# Fitting a nanobody to a helical face of a plant pentatricopeptide repeat protein

A surface that mixes nonpolar side chains with acidic and basic ones poses a delicate problem: a binder has to cover the greasy patches without stranding the charges beside them. The site here, a largely helical face of a pentatricopeptide repeat-containing protein from flowering plants (Mesangiospermae), was of this kind. All structures and binding effects were computed, and none was checked by experiment.

Target sequence: MKEARIALNGYTYNGLIYFLVKSGFDGETMEVYNAMAADGVVPTVRTYSMLMLTFGKRRDTETVVGLLGEMDARGVRPNVYSYTICIRVLGQAGRLEEAYRILCKMKEEGCKPDVVTNTVLIQILCDADQLDDAKDVFWKMKASDQKPDRVTYTTLLDKCGNDGDSRSVSEI

Starting nanobody: QVQLVESGGGLVQVGGSLRLSCVVSGSTFRNATVGWYRQAPGKRREMVADINLFGTKFYAGSVKGRFTISRDNAKKTSYLQMNNVKPEDTGVYYCRLVGAGSYWGQGTQVTVSS

Modelled complex:
């Protein structure tokens, strides 16, 4: 009975947090989060990912980084999605070196970057005028049979065209 | 570099109180989770309490209702108020800071005597 109540409360808390976060009720979201902690319910990867996504959309980089650290504190192992949100938000904030550190941590934890992660990397590197690094990621994707999507091709071609790199344009 | 300095450990009688402090330097504090762990002789290090970037507090079941964690972001300091201490609370108490990286203090000994 106690274990079933804890599991039901976790499912309910996760659903409430999702709704409140999507609706922008930050104060209420934190009240529910605090109640979850008081009931001894361990936050899930989904709970953290929803918070990270929402604060990431608001460009609140420090909160996103802090949430990744809290996952470690709770013993909740980040997945590819969690790391990718953090990398994207750091890149959008111009904090490329920190984004690389998160990428290194991701790999050290045995979490391999996927197509989405590499697409995000290419985008943030292009936005930071690091075209050579962005091309390296692109070719590594192709060498590993990860298929870059149309947006990835468009992003690189637009950046290469704007920089006058006709050789890279023809190769891509 | 990041340094965590614990203080306030020592000898305390059963049922007594003790306040531990952890001062952090060389790192962003406000967005990090700061916490207290303990290790008794022959046992694994265990979480006691932590407090996240939002001020949400988490406690191990064995200390809930007896221990209170807090943080002062202006002083980059975390406190652990230990009330009604028991012999099983004896151990080395470590401060941990988790944010972009994870850092540990050197620990402070707490000994509960009858």
């Amino acid at each position: 009975m106690k274990e079933a109540r804890i599991a039901l409360n976790g499912y309910t808390y996760n659903g409430l947090i999702y709704f409140l976060v999507k609706s922008g009720f930050d104060g209420e979201t934190m009240e529910v989060y605090n109640a979850m902690a008081a009931d001894g319910v361990v936050p899930t990867v989904r709970t953290y990912s929803m918070l990270m996504l929402t604060f990431g959309k608001r460009r609140d980089t420090e909160t996103v980084v802090g949430l990744l650290g809290e996952m470690d504190a709770r013993g909740v192992r980040p997945n590819v999605y969690s790391y990718t949100i953090c990398i994207r938000v750091l890149g959008q904030a111009g904090r490329l070196e920190e984004a690389y550190r998160i990428l290194c941590k991701m790999k050290e934890e045995g979490c391999k970057p996927d197509v989405v992660t590499n697409t995000v990397l290419i985008q943030i590197l292009c936005d930071a005028d690091q075209l050579d690094d962005a091309k390296d990621v692109f070719w590594k994707m192709k060498a590993s049979d990860q298929k870059p999507d149309r947006v990835t091709y468009t992003t690189l071609l637009d950046k290469c065209g704007n920089d006058g790199d006709s050789r890279s344009v023809s190769e891509i | 570099q990041v340094q965590l300095v614990e203080s306030g450990g020592g000898l305390v009688q059963v049922g007594g109180s003790l306040r531990l402090s952890c001062v952090v330097s060389g790192s962003t504090f406000r967005n990090a989770t700061v916490g207290w762990y303990r290790q008794a002789p022959g046992k694994r290090r265990e979480m006691v309490a932590d407090i996240n970037l939002f001020g949400t507090k988490f406690y191990a079941g064995s200390v809930k209702g007896r221990f209170t964690i807090s943080r002062d972001n202006a002083k980059k300091t975390s406190y652990l108020q230990m009330n009604n201490v028991k012999p099983e609370d004896t151990g080395v108490y470590y401060c941990r800071l988790v944010g972009a990286g994870s850092y540990w203090g050197q620990g402070t000994q707490v000994t509960v005597s009858s």

Residues are numbered sequentially along each chain, without an antibody numbering scheme. Every substitution was made in the binder and compared with the parent sequence, the best design up to that round.

## Round 1: F58D

Binder F58, in CDR2, lay against target Y33, A37 and R74. With F58D, the complex was predicted to be much less stable. No reliable pose emerged, so there were no new contacts to inspect. Aspartate might in principle pair with the arginine, but it probably could not replace the ring's broad nonpolar surface.

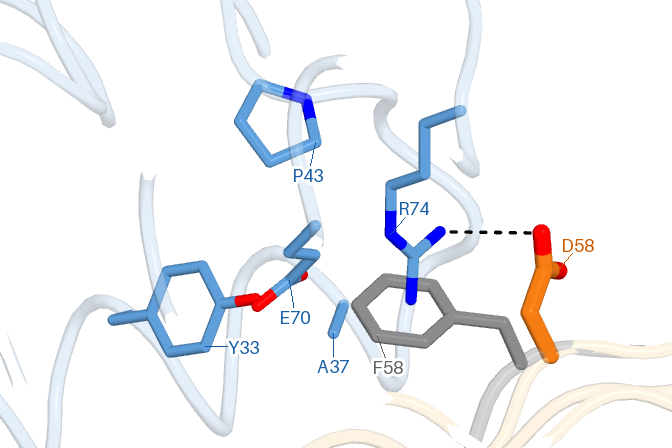
F58D near target Y33, A37 and R74, with the old side chain in gray, the new one in orange and target residues in blue. Dashes in these pictures mark polar contacts in a single prediction; the text goes by what most predictions agree on, which may be fewer bonds.

## Round 2: T33D and F54H

Binder T33, in CDR1, touched target A73, while F54, in CDR2, rested on target M30, F55, T63 and L67. When T33D and F54H were made together, predicted binding fell sharply. Again the binder found no dependable placement. A new acid near target E70 and a polar ring on a greasy patch were both plausible liabilities, but their effects could not be separated.

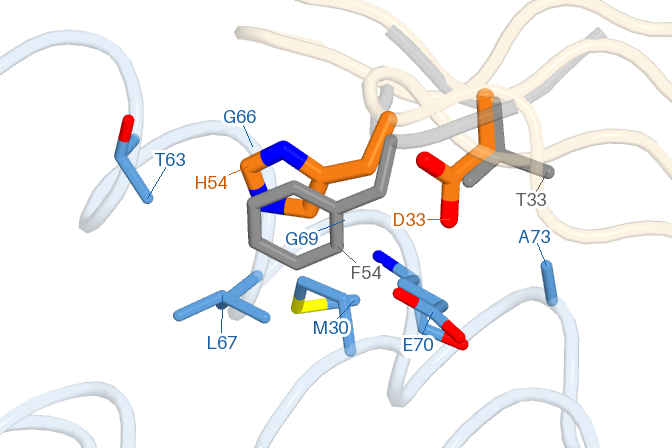
T33D and F54H laid onto the parent's pose, near target M30, T63, L67, E70 and A73.

## Round 3: R96Y

Binder R96, in CDR3, formed a salt bridge with target D72. Introducing R96Y left the modeled affinity about the same, and the parent sequence was kept. Tyrosine made no persistent target contact, while binder T33 gained a hydrogen bond to target E70. The bridge may have been worth little, as exposed ion pairs often are, or the new bond may have compensated.

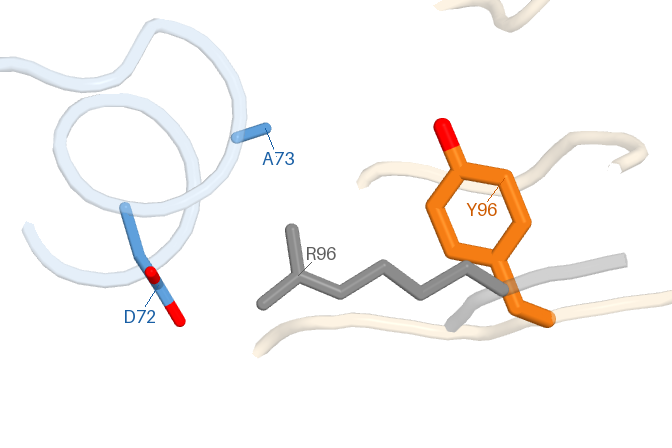
R96Y beside target D72 and A73.

## Round 4: F58Y

F58Y added a hydroxyl to the ring that met target Y33, A37 and R74. The calculation placed it above the parent sequence, and it was carried forward. Tyrosine kept the packing against A37 and R74, though not Y33. Binder N31 traded its hydrogen bonds with target E62 for one to T63, and binder T33 bonded to target E70. The hydroxyl had no evident partner, so the gain may have come from a small reseating of the interface.

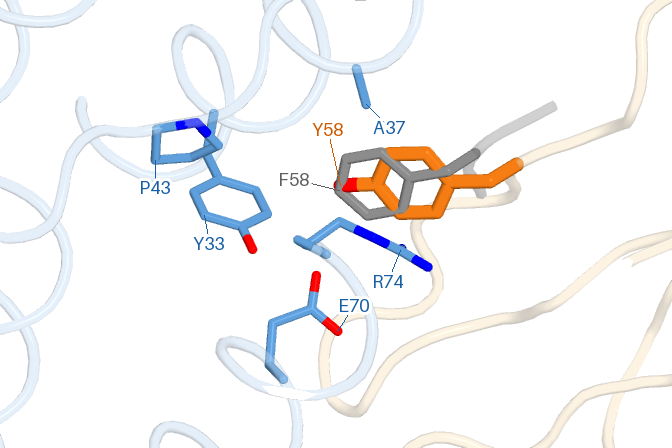
F58Y among target Y33, A37, E70 and R74.

## Round 5: A100L

Binder A100, in CDR3, only grazed target V65 and K105. For the binder carrying A100L, predicted association was favored, and this became the parent sequence. Leucine reached target V65, E98 and I102. It probably covered nonpolar surface that alanine's methyl group had left exposed.

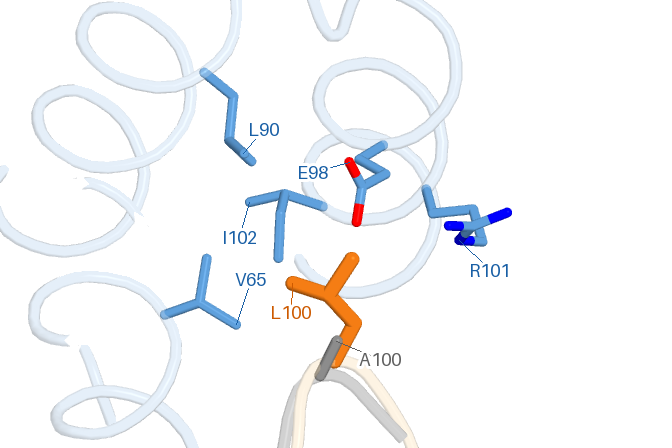
A100L facing target V65, E98, R101 and I102.

## Round 6: N31H

Binder N31, in CDR1, leaned on target E62 and hydrogen-bonded to T63. With N31H, the modeled complex was about as stable as before, and asparagine stayed. Histidine touched both target residues but bonded to neither. Either that hydrogen bond contributed little or the ring's packing made up for it.

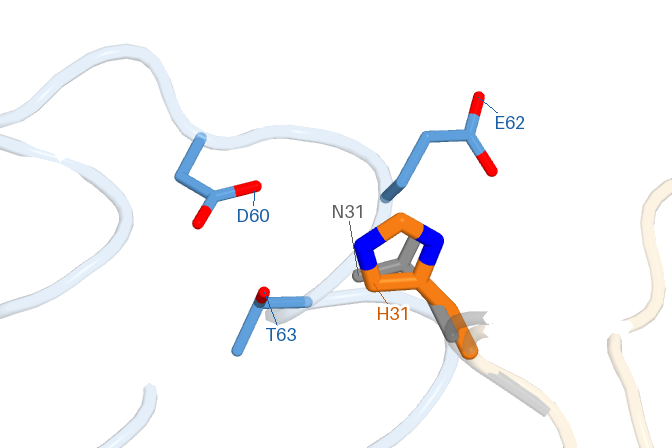
N31H next to target D60, E62 and T63.

## Round 7: N52T

Binder N52, in CDR2, both packed against target E70 and hydrogen-bonded to it. Making N52T lowered predicted binding. Threonine still touched E70, but the hydrogen bond disappeared, as did the one from binder T33. The shorter, branched side chain apparently could not present a donor where the amide had.

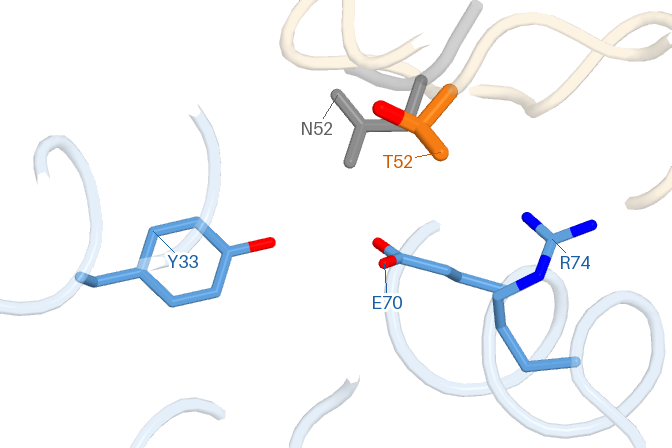
N52T near target Y33, E70 and R74.

## Round 8: D50N

Binder D50, in CDR2, held target R74 in a salt bridge. D50N, which kept the shape but removed the charge, compromised the computed affinity. Asparagine bonded instead to the backbone of target A73, and binder N31 and T33 lost their hydrogen bonds. New contacts from binder N52, F54 and T56 did not make up the difference, suggesting that the ion pair mattered.

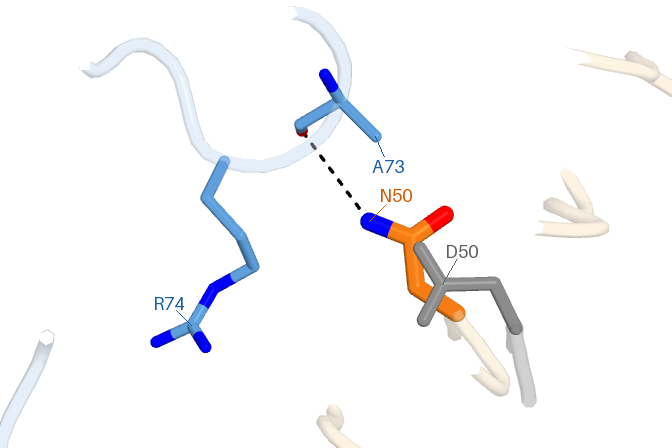
D50N beside target A73 and R74.

## Round 9: L53S

Binder L53, in CDR2, sat against target T63 and G66. L53S was predicted to fall far below the parent sequence. Serine hardly reached G66, binder F54 lost contact with target Y33, and several hydrogen bonds rearranged. A glycine leaves a shallow hollow on a helix, and leucine had probably filled it in a way that serine could not.

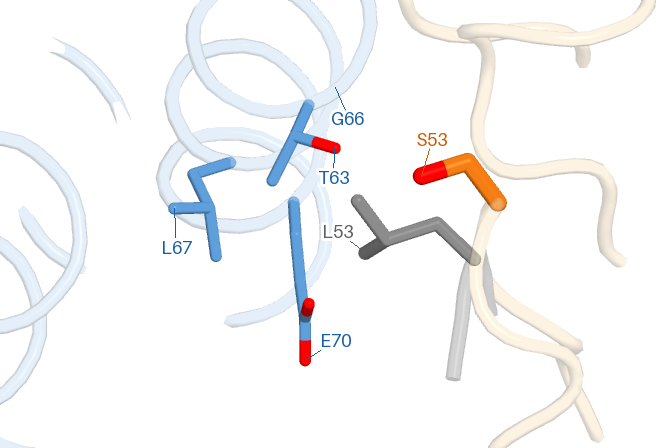
L53S over target T63, G66, L67 and E70.

## Round 10: L100S

Binder L100 covered target V65, E98 and I102. With L100S, the modeled association was disfavored. Serine merely brushed V65, R101 and I102, although binder Y58 gained a hydrogen bond to target E70. Like alanine, serine seemed too small to cover this patch.

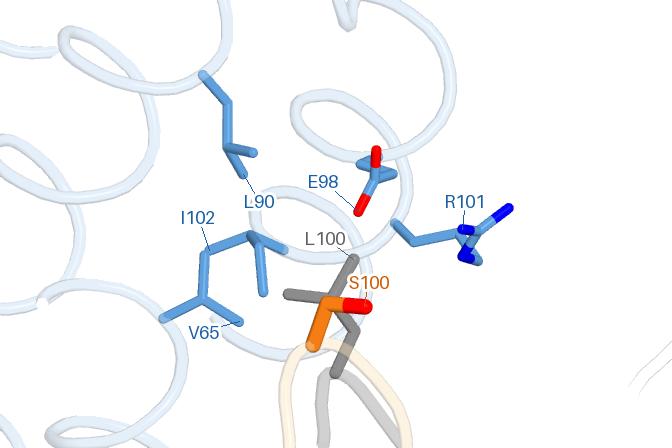
L100S facing target V65, E98, R101 and I102.

## Round 11: N52F

N52F put an aromatic ring in place of the amide bonded to target E70. The resulting complex was predicted to be far less stable. Phenylalanine pressed against target E70 and R74, but E70 lost its bonds to binder positions 52 and 33. The salt bridge from binder D50 also broke, and binder F54 left target L67. The ring probably crowded two charged residues while satisfying neither.

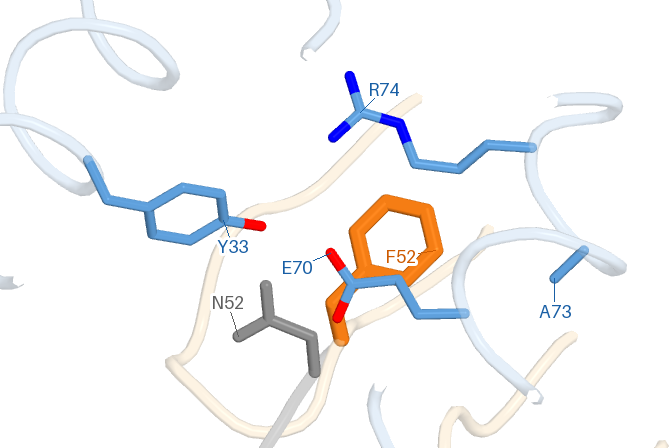
N52F among target Y33, E70, A73 and R74.

## Round 12: N52P

N52P replaced the same partner of target E70 with proline. Computed binding dropped steeply, and no trustworthy pose was obtained. Proline has no hydrogen-bond donor and restricts the backbone, so it may have both abandoned E70 and distorted CDR2.

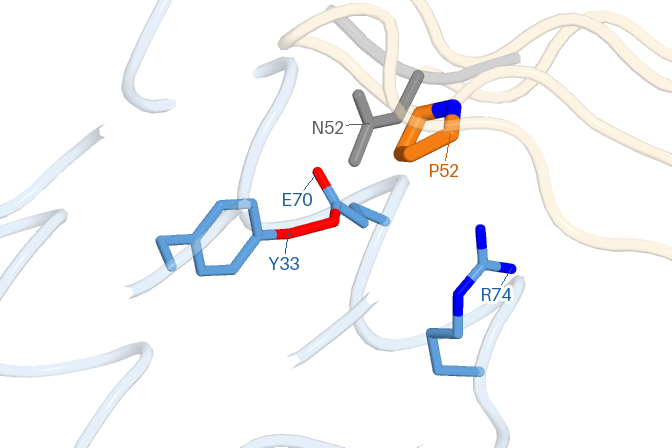
N52P near target Y33, E70 and R74.

## Round 13: D50E and V98A

Binder D50 paired with target R74, and V98, in CDR3, rested on target G69. Introduced together, D50E and V98A severely weakened the predicted affinity. Glutamate preserved the salt bridge and also touched target A73, whereas alanine barely reached G69 and A73. Binder N31 lost its bond to target T63, though F54 and Y58 gained contacts. The longer acid may have strained the fit, or the smaller residue may have left a gap; neither was tested alone.

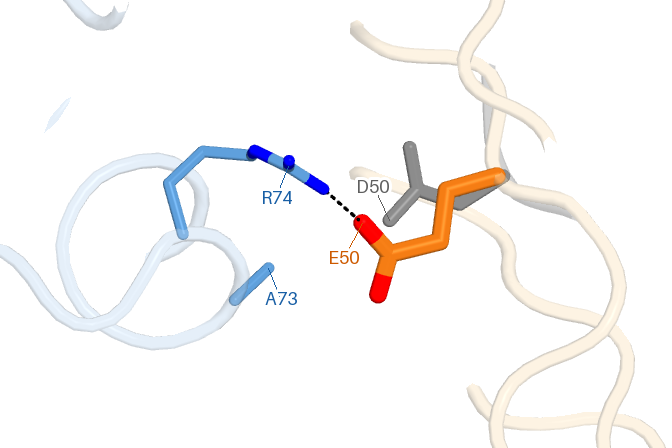
D50E beside target A73 and R74.

## Round 14: L100H

L100H exchanged the leucine on target V65, E98 and I102 for a polar ring. The calculation put it far below the parent sequence. Histidine touched all three residues and even hydrogen-bonded to E98, so the contacts alone did not explain the size of the loss. Burying polar nitrogens against valine and isoleucine may have cost more than the bond returned, which would mean that this position needed hydrophobicity as well as bulk.

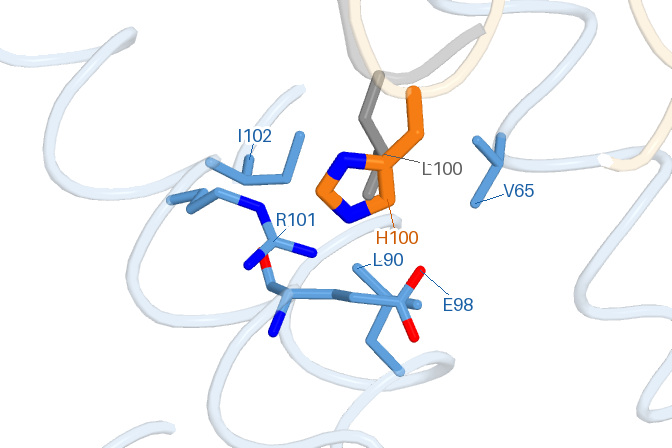
L100H facing target V65, E98, R101 and I102.

## Round 15: T56N and V98T

Binder T56, in CDR2, touched target Y33 and N34 and hydrogen-bonded to the latter, while binder V98 lay on target G69. For the binder carrying T56N and V98T, predicted association was favored, and both entered the parent sequence.

Binder N56 now packed against target A37. T98 touched target G69 and D72 and bonded to the G69 backbone. Elsewhere, binder N31 switched from target T63 back to E62, N52 gained a bond to target Y33, and T33 lost its bond to target E70. Threonine offers a hydroxyl on a valine-like frame, an attractive explanation, but the credit could not be divided between the substitutions.

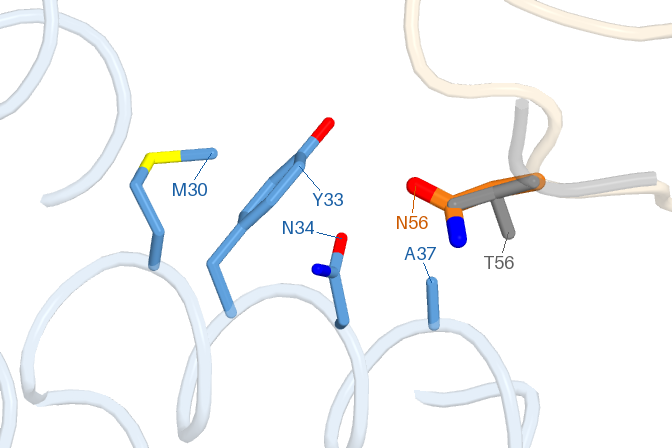
T56N near target M30, Y33, N34 and A37.

## Round 16: R96K

R96K kept the positive charge of the arginine bridged to target D72. The complex was predicted to be less stable. Lysine scarcely met D72, which bonded to binder S102 instead, and binder T98 lost its bond to the target G69 backbone. Since tyrosine had been tolerated here in an earlier parent, the missing bridge was an incomplete explanation. Disturbance of the newly installed T98 may have mattered too.

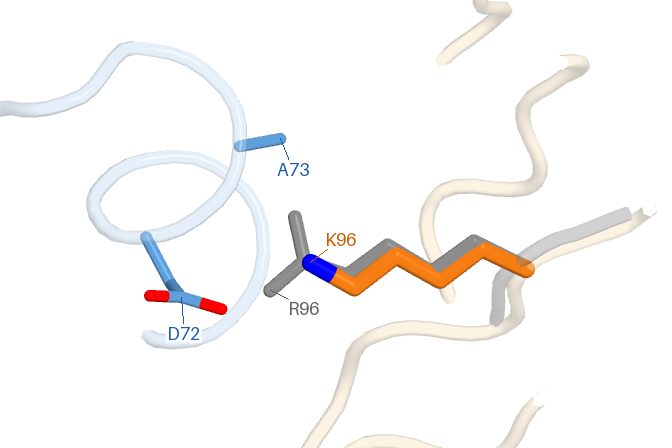
R96K beside target D72 and A73.

## Round 17: Y58D

Binder Y58 lay against target A37 and R74. Making Y58D sharply reduced predicted binding. Aspartate made only glancing contact with R74 and formed no salt bridge. Together with F58D, this suggested that ring packing served the position far better than a short acid.

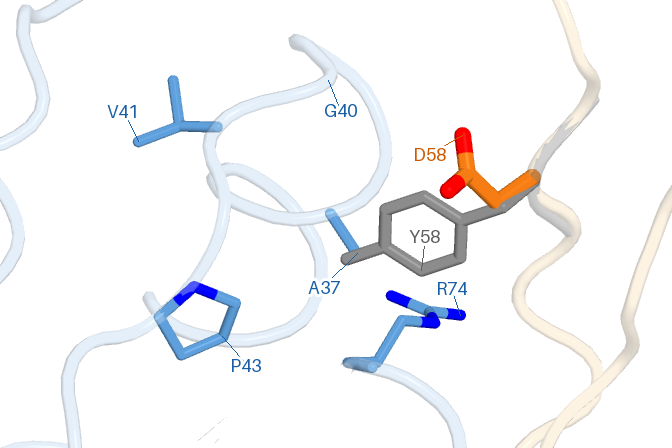
Y58D near target A37, P43 and R74.

## What the predictions favored

The best design carried T56N, F58Y, V98T and A100L. It was predicted to bind far better than the starting nanobody, with a confidently modeled interface.

Final nanobody: QVQLVESGGGLVQVGGSLRLSCVVSGSTFRNATVGWYRQAPGKRREMVADINLFGNKYYAGSVKGRFTISRDNAKKTSYLQMNNVKPEDTGVYYCRLTGLGSYWGQGTQVTVSS

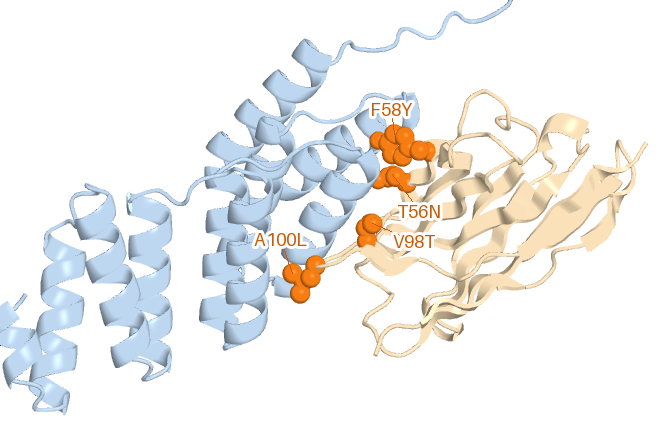
The whole final complex, with the target in pale blue, the binder in pale orange and the side chains that differ from the start as orange spheres.

The predictions favored substantial nonpolar contact at three binder positions: leucine at 53 over target T63 and G66, an aromatic at 58, preferably tyrosine, against target A37 and R74, and leucine at 100 on target V65 and I102. Binder F54 covered target M30, Y33 and T63, though its importance was never isolated.

Among these contacts, the models preferred precisely placed polar groups, with binder D50 paired to target R74 and binder N52 bonded to target E70. Binder N56 and T98 were favored as a pair. Position 31 tolerated histidine, and arginine at 96 was preferred to lysine, although tyrosine matched it in the starting design.

The changes to avoid, by these predictions, were serine at 53 or 100, histidine at 100, aspartate at 58, removal of the charge at 50, and threonine, phenylalanine or proline at 52, along with the pairs T33D with F54H and D50E with V98A.